Supplementary Note: Stepwise computational editing of a nanobody against a DUF3889 domain-containing protein

The target is a DUF3889 domain-containing protein from Bacillota, and the binder is a nanobody; residues are numbered sequentially along each chain shown.

Target sequence: MLHMFNDVITFPPMKQGRTLVKTYNTYPNAIKQVSASLAGIDYGFSEEQGMFFRSETEVSSTVLTPYQFQISVTFGFRSRQFDKPTDAHIKYNVIAEFR

Starting design: QVQLQESGGGLVQAGGSLRLSCAASGRLSDDYLVGWFRQAPGKEREFVATVLLRNGRTVYADFVKGRFTLSRDNAKNMVYLQMNSLKPEDTAVYYCGAYSLKNIIVSLDDADYWGQGTQVTVSS

Backbone model:
């Protein structure tokens, strides 16, 4: 049995990249496997921050128990005048297969 | 509206035990999960254990390894986390959360009700 949904992790303004997570319960449905993929990125900078060289967004999934999984999102970027984004919203799609 | 209150935290030496309690101010539907999460300083909140109020079925995080036991007493609106063989890495604020099972996949970061947390400190 497959179940698909979308969710979002919001990064507050920060001076450096980091990883944020969300944990999900599937009980009573036992997890066979979980896949997550990036679905959207919304972030910005103040005009004073100028250009950036590189941004990185990574979405991954981990099965913690037969009934719980976690989605991890890593977000960060590099800039000569880097500070932090004002905010960032990282959307992802999840496909869970149950036994 | 239901309020959750944790109790039972404190300071304990490594190898010791504590029993945490989560009291609900009103009755929760049998379709609720009640669970424990913990958060150490500078770390993300982490799942510990959940119990389904309908049948008492429990799910534990792998790091528990049989050291913790979660139980419920529906007549008293109580959920208990017995923590044995405590280690310094178990030091954290422990939170009780309650979740409606209206969806097949429920985000545990978005509980319907949260407690305020109780501090557990395990000295080496």

The binding outcomes below derive from interface scores on predicted structures; nothing here was measured.

Step 1. I104D + L108F, both in CDR3, were introduced into the working design, at this point the starting nanobody. Predicted affinity was far lower, and neither edit was kept. I104 had packed against the target's H3, while L108 had packed on T23, Y24, N25 and Q68 and paired its backbone with that of T23. The model could not place the double variant reliably, so its contacts are unknown. An acid in place of a greasy isoleucine may have been costly, but the pair does not show which edit did the harm.

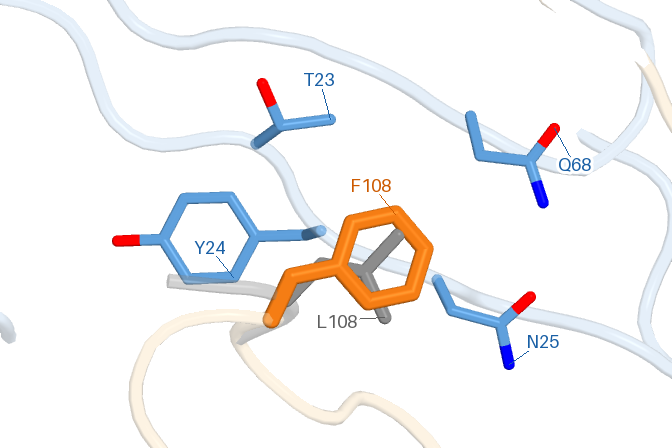
Close-up of L108F, with the old side chain in gray, the new one in orange and target residues T23, Y24, N25 and Q68 in blue. Dashes in these pictures mark polar contacts in a single prediction; the description keeps to bonds found in a majority of the models.

Step 2. T50Q, in CDR2, was predicted to be tolerated, scoring level with the working design, which stayed unchanged. T50 had made only slight contact with the target's Q68; Q50 hydrogen-bonded to both N25 and Q68. Elsewhere, binder Y99 gained contact with N25 as L33 lost it. The longer polar side chain suits these polar neighbors, but its new bonds were probably offset by the rearrangement.

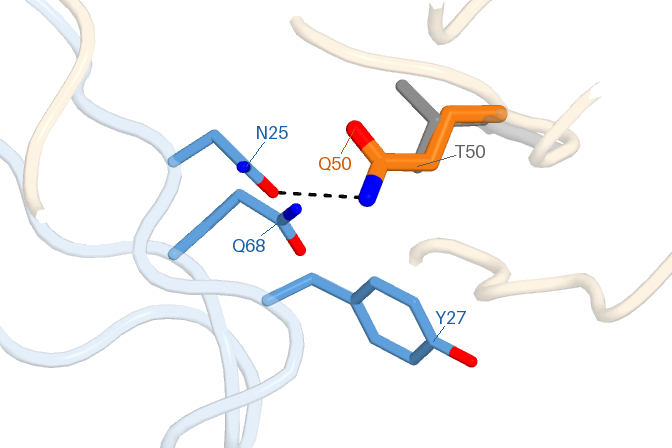
Close-up of T50Q with target residues N25, Y27 and Q68.

Step 3. D110W, in CDR3, was predicted to be severely damaging and was dropped. D110 had formed a salt bridge with the target's K22. No dependable pose emerged for the tryptophan variant. The edit replaced a small acid with a large, uncharged aromatic, so lost charge attraction, added bulk or both may have contributed.

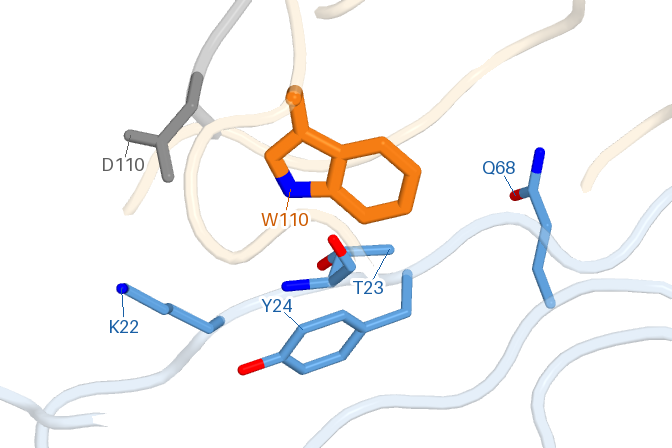
Close-up of D110W, laid onto the earlier design's pose, with target residues K22, T23, Y24 and Q68.

Step 4. T50G underperformed the working design in silico, and T50 was retained. Glycine made no lasting contact with the target, whereas threonine had at least grazed Q68. Other contacts went too: L33 with N25, V59 with T65, and the hydrogen bond from the D109 side chain to the backbone of T23. Having no side chain, glycine may have left this part of CDR2 less well supported.

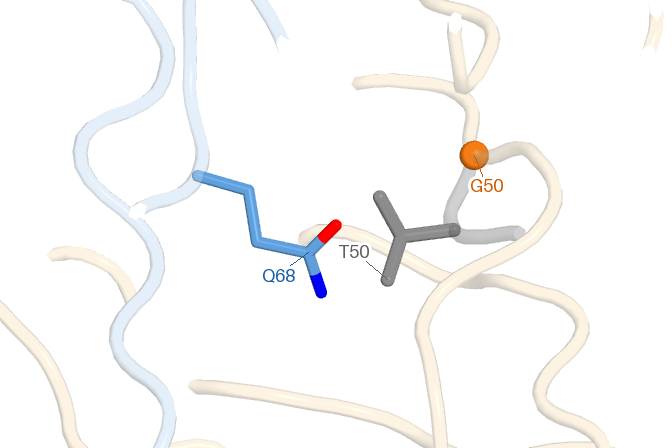
Close-up of T50G with target residue Q68.

Step 5. L108H, tested alone in CDR3, brought a large predicted loss and was not carried forward. Leucine had packed on T23, Y24, N25 and Q68 of the target, alongside its backbone hydrogen bond to T23. With histidine the predicted complex was too uncertain to read contacts from. A more polar ring is probably a poor substitute for leucine's hydrophobic side chain here.

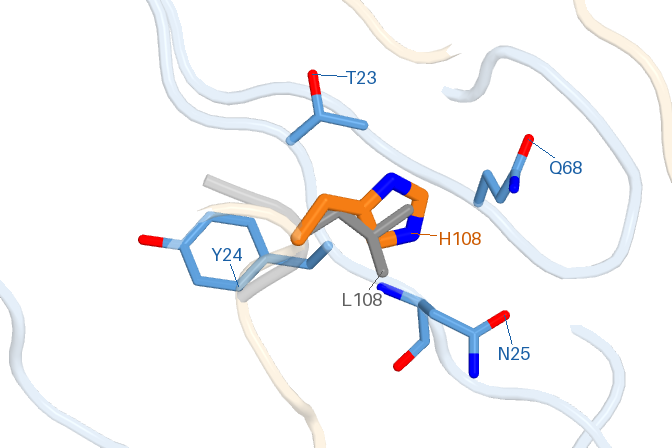
Close-up of L108H with target residues T23, Y24, N25 and Q68.

Step 6. V106I + L108F, both in CDR3, scored about the same as the working design, which was left as it was. The backbone hydrogen bonds survived, from I106 to the target's N25 and from F108 to T23. F108 still packed on T23, N25 and Q68, though no longer on Y24. D109 and D110 both lost their contacts with K22, and D109 its bond to T23. Keeping both positions hydrophobic may have compensated for those losses.

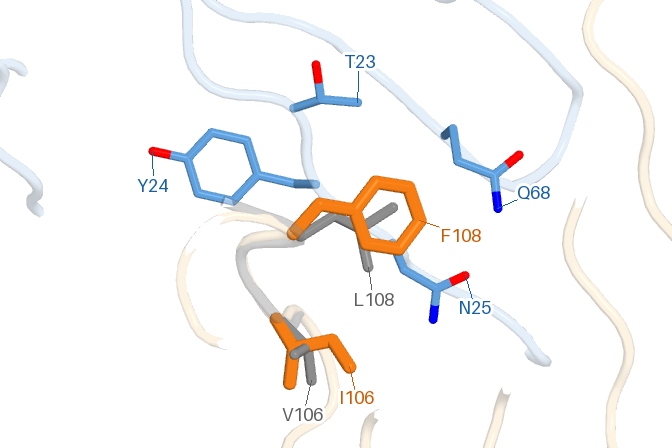
Close-up of V106I + L108F with target residues T23, Y24, N25 and Q68.

Step 7. L52A + R57K, both in CDR2, outperformed the working design in silico, and both were carried forward. Before and after, the two positions packed on the target's Y27. T50 gained a hydrogen bond to Q68, while D110 lost its salt bridge with K22. Lysine preserves arginine's positive charge and alanine is simply smaller, but the contacts do not clearly explain the gain, nor can it be assigned to either edit.

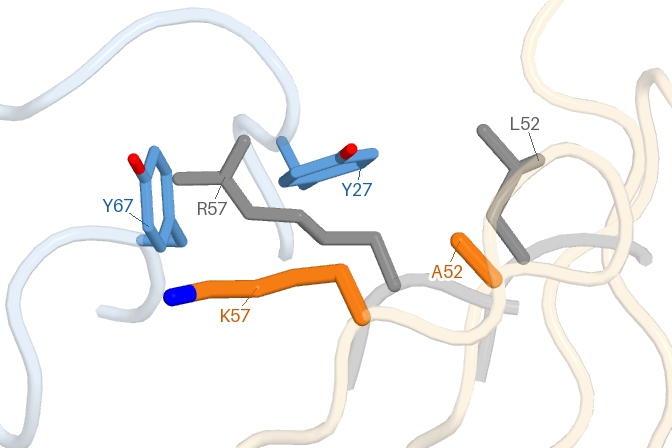
Close-up of L52A + R57K with target residues Y27 and Y67.

Step 8. A52N + K57R scored below the working design, so A52 and K57 remained. R57 still packed on the target's Y27, but N52 hardly met it, and I104 lost its contact with H3. Polar asparagine may suit the face of an aromatic ring less well than alanine does, though the two edits were not separated.

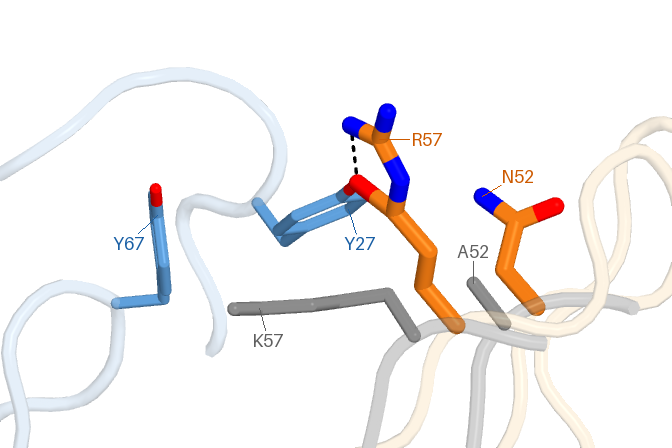
Close-up of A52N + K57R with target residues Y27 and Y67.

Step 9. V106L + D109G, in CDR3, gave a much lower predicted affinity and was rejected. V106 had held N25 of the target through its backbone; D109 had packed on K22 and bonded to the backbone of T23 through its side chain. The variant's position on the target could not be predicted with confidence. Glycine cannot supply D109's side-chain contacts, but step 6 lost those without a net penalty, so their absence is unlikely to be the whole explanation.

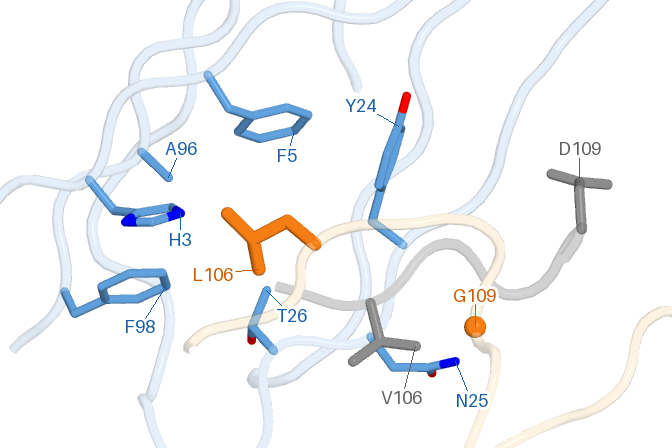
Close-up of V106L + D109G with target residues H3, F5, Y24, N25, T26, A96 and F98.

Step 10. I105L + L108A, again in CDR3, was predicted to be highly damaging, and the working design stood. I105 had packed on a largely aromatic group of target residues, H3, F5, Y24, F69 and F98, and L108 on T23, Y24, N25 and Q68. Neither new side chain could be located reliably. Alanine's small size may have left L108's site underfilled, but the contribution of I105L remains unknown.

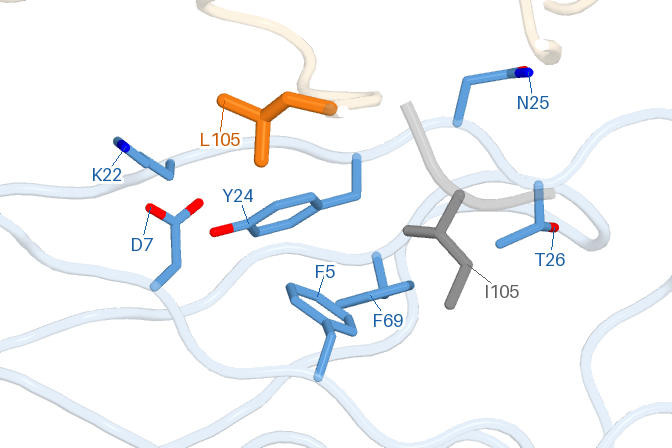
Close-up of I105L, laid onto the earlier design's pose, with target residues F5, D7, K22, Y24, N25, T26 and F69.

Step 11. L33Y + L108E, in CDR1 and CDR3, scored far below the working design, and neither was adopted. L33 had packed on the target's N25, and L108 had occupied its usual place by T23, Y24, N25 and Q68. Confidence in the modelled interface collapsed. Putting a negative charge where leucine had packed is a plausible cause, but L33Y was never tested alone.

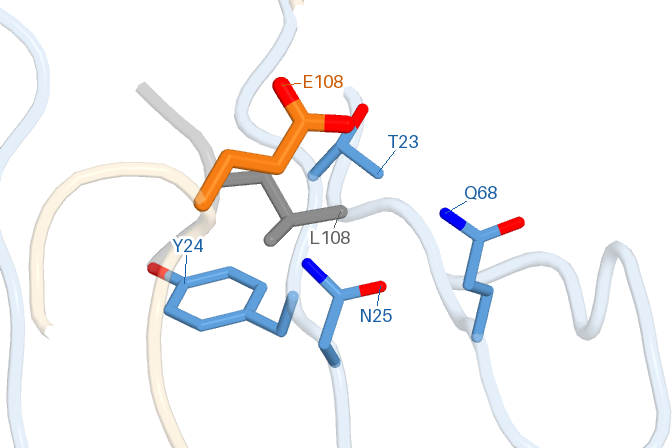
Close-up of L108E with target residues T23, Y24, N25 and Q68.

Step 12. N55D + I104D, in CDR2 and CDR3, was predicted to be advantageous, and both edits joined the working design. D55 kept the hydrogen bond to the target's Y27 and also packed on it. D104 kept I104's contacts with H3 and F98 and added a hydrogen bond to H3. An acid can pair well with histidine, which may have helped, although I104D had failed beside L108F in step 1 and the two present edits were not separated.

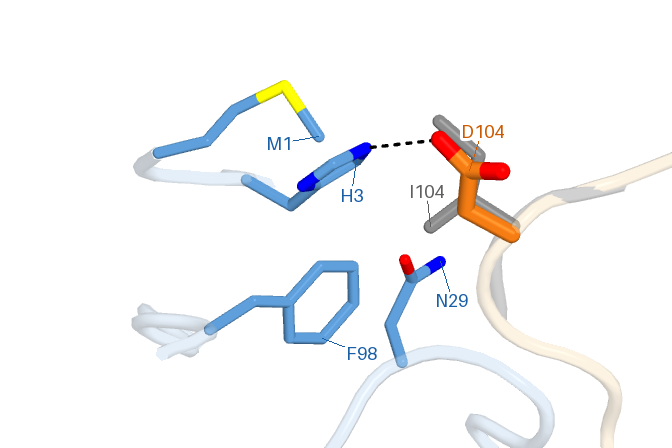
Close-up of I104D with target residues M1, H3, N29 and F98.

Step 13. L108V, a single edit in CDR3, caused a large predicted loss, and L108 stayed. In the working design leucine packed on T23, N25 and Q68 of the target and kept its backbone bond to T23. Valine yielded no trustworthy placement. It is hydrophobic but shorter, which suggests that this site needs reach as well as greasiness.

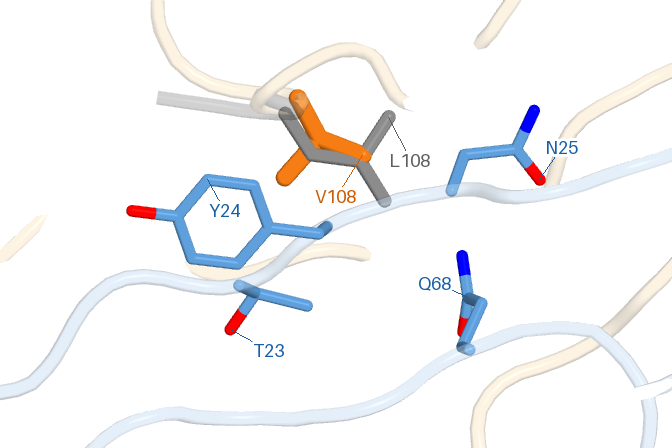
Close-up of L108V with target residues T23, Y24, N25 and Q68.

Step 14. L108H + D110L, in CDR3, fell far below the working design and was discarded. D110 by now made only slight contact with the target's K22, whereas L108 still packed on T23, N25 and Q68. The pair could not be docked with any certainty. Histidine had already failed alone in step 5, so it is the likelier culprit, but any effect of D110L is hidden.

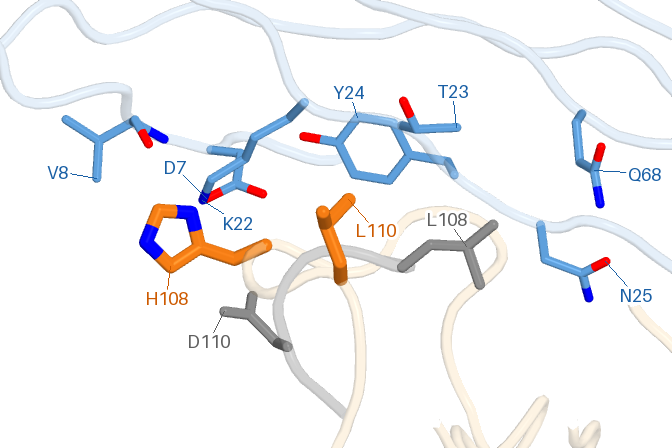
Close-up of L108H + D110L, laid onto the earlier design's pose, with target residues D7, V8, K22, T23, Y24, N25 and Q68.

Step 15. V59A + V106D, in CDR2 and CDR3, was predicted to be strongly damaging, leaving the working design as it was. V59 had packed on the target's T65 and Q68, and V106 had made its backbone bond to N25. The edited interface was not resolved reliably. A charged side chain at 106 and a smaller one at 59 are both plausible causes.

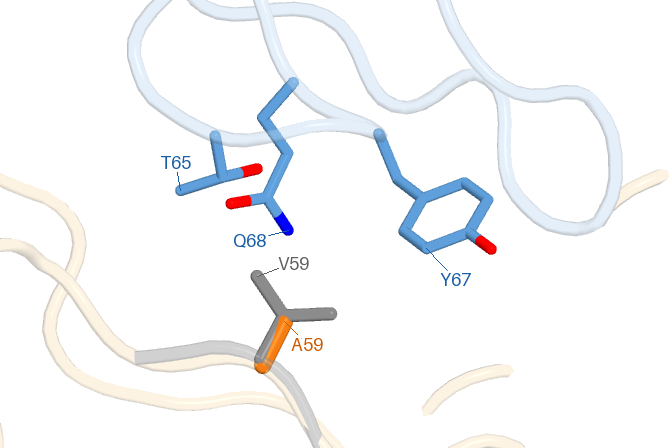
Close-up of V59A, laid onto the earlier design's pose, with target residues T65, Y67 and Q68.

Step 16. D55N + V59P, both in CDR2, made no clear difference to predicted affinity and was not carried forward. N55 kept the hydrogen bond to the target's Y27 but not the packing. P59 held T65 and lost Q68, while F47 in the framework gained contact with L64. Proline is also nonpolar, which may be why the exchange was tolerated.

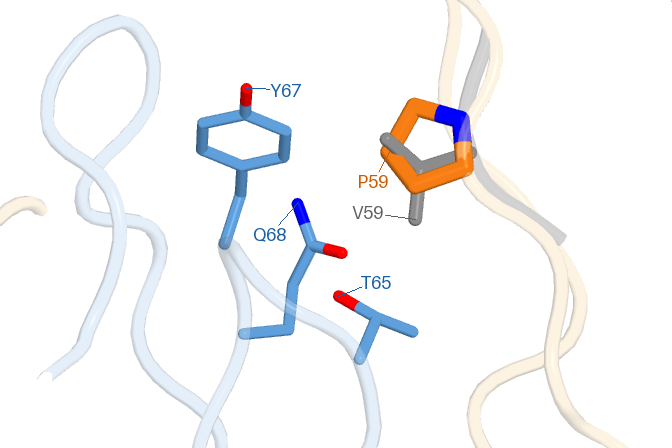
Close-up of V59P with target residues T65, Y67 and Q68.

Step 17. L108F, now tested alone in CDR3, gave a predicted gain in affinity and entered the working design. F108 retained the backbone hydrogen bond to the target's T23 and the packing on T23, N25 and Q68. F47 added contact with T65, while T50 lost its bond to Q68 and D109 its bond to T23. The larger hydrophobic ring may fill the site better than leucine did.

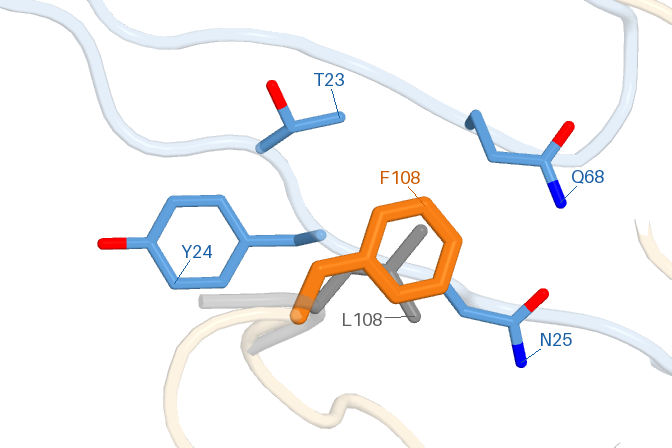
Close-up of L108F with target residues T23, Y24, N25 and Q68.

Step 18. L33Q + K57S, in CDR1 and CDR2, was predicted to be very damaging, so L33 and K57 were kept. L33 had packed on the target's N25 and K57 on Y27. No credible arrangement was found for the variant. Serine is shorter and lacks lysine's charge, while glutamine is more polar than leucine; either change could be responsible.

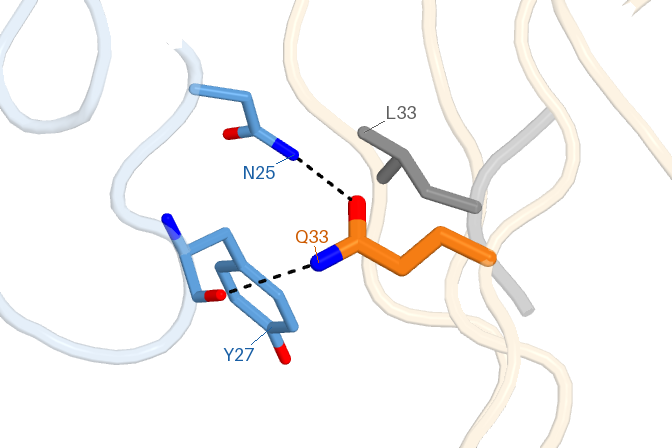
Close-up of L33Q with target residues N25 and Y27.

The overall best was therefore the design from step 17, which carries L52A + N55D + R57K + I104D + L108F and has a far higher predicted affinity than the starting nanobody.

Final design: QVQLQESGGGLVQAGGSLRLSCAASGRLSDDYLVGWFRQAPGKEREFVATVALRDGKTVYADFVKGRFTLSRDNAKNMVYLQMNSLKPEDTAVYYCGAYSLKNDIVSFDDADYWGQGTQVTVSS

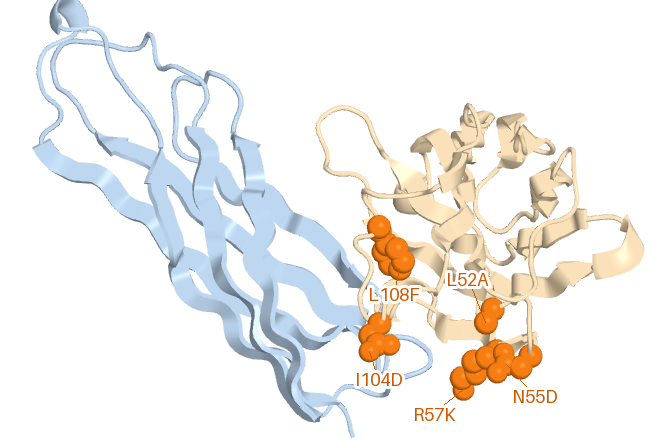
The whole final complex, with the target in pale blue, the binder in pale orange and the side chains that differ from the start as orange spheres.

What this target wants from a binder, as far as the predictions show, is a CDR3 anchored by a large hydrophobic side chain at 108, beside the target's T23, N25 and Q68. Phenylalanine was favored over leucine in the later background; histidine and valine failed alone, and alanine and glutamate failed in pairs. Phenylalanine's own failure beside I104D in step 1, when both were later accepted, warns that an edit's value depends on its background. I105 sits among H3, F5, Y24, F69 and F98 and is best left hydrophobic, though its one edit was paired. At 106, valine or isoleucine kept the backbone bond to N25, while leucine and aspartate appeared only in failed pairs.

Around this core, the predictions favor aspartate at 104, near H3, and alanine with lysine at 52 and 57, against Y27, with the doubt that attaches to paired edits. At 55, aspartate and asparagine both bonded to Y27. A nonpolar residue at 59 suits T65, and L33 is the safer choice beside N25. Position 50 accepted glutamine but not glycine. Tryptophan at 110 should be avoided, yet the salt bridge from D110 to K22 seems dispensable, since designs without it held level or improved. E44, which pairs with R18, and F47, which packs on T65 and Q68, were never varied, so their importance is untested.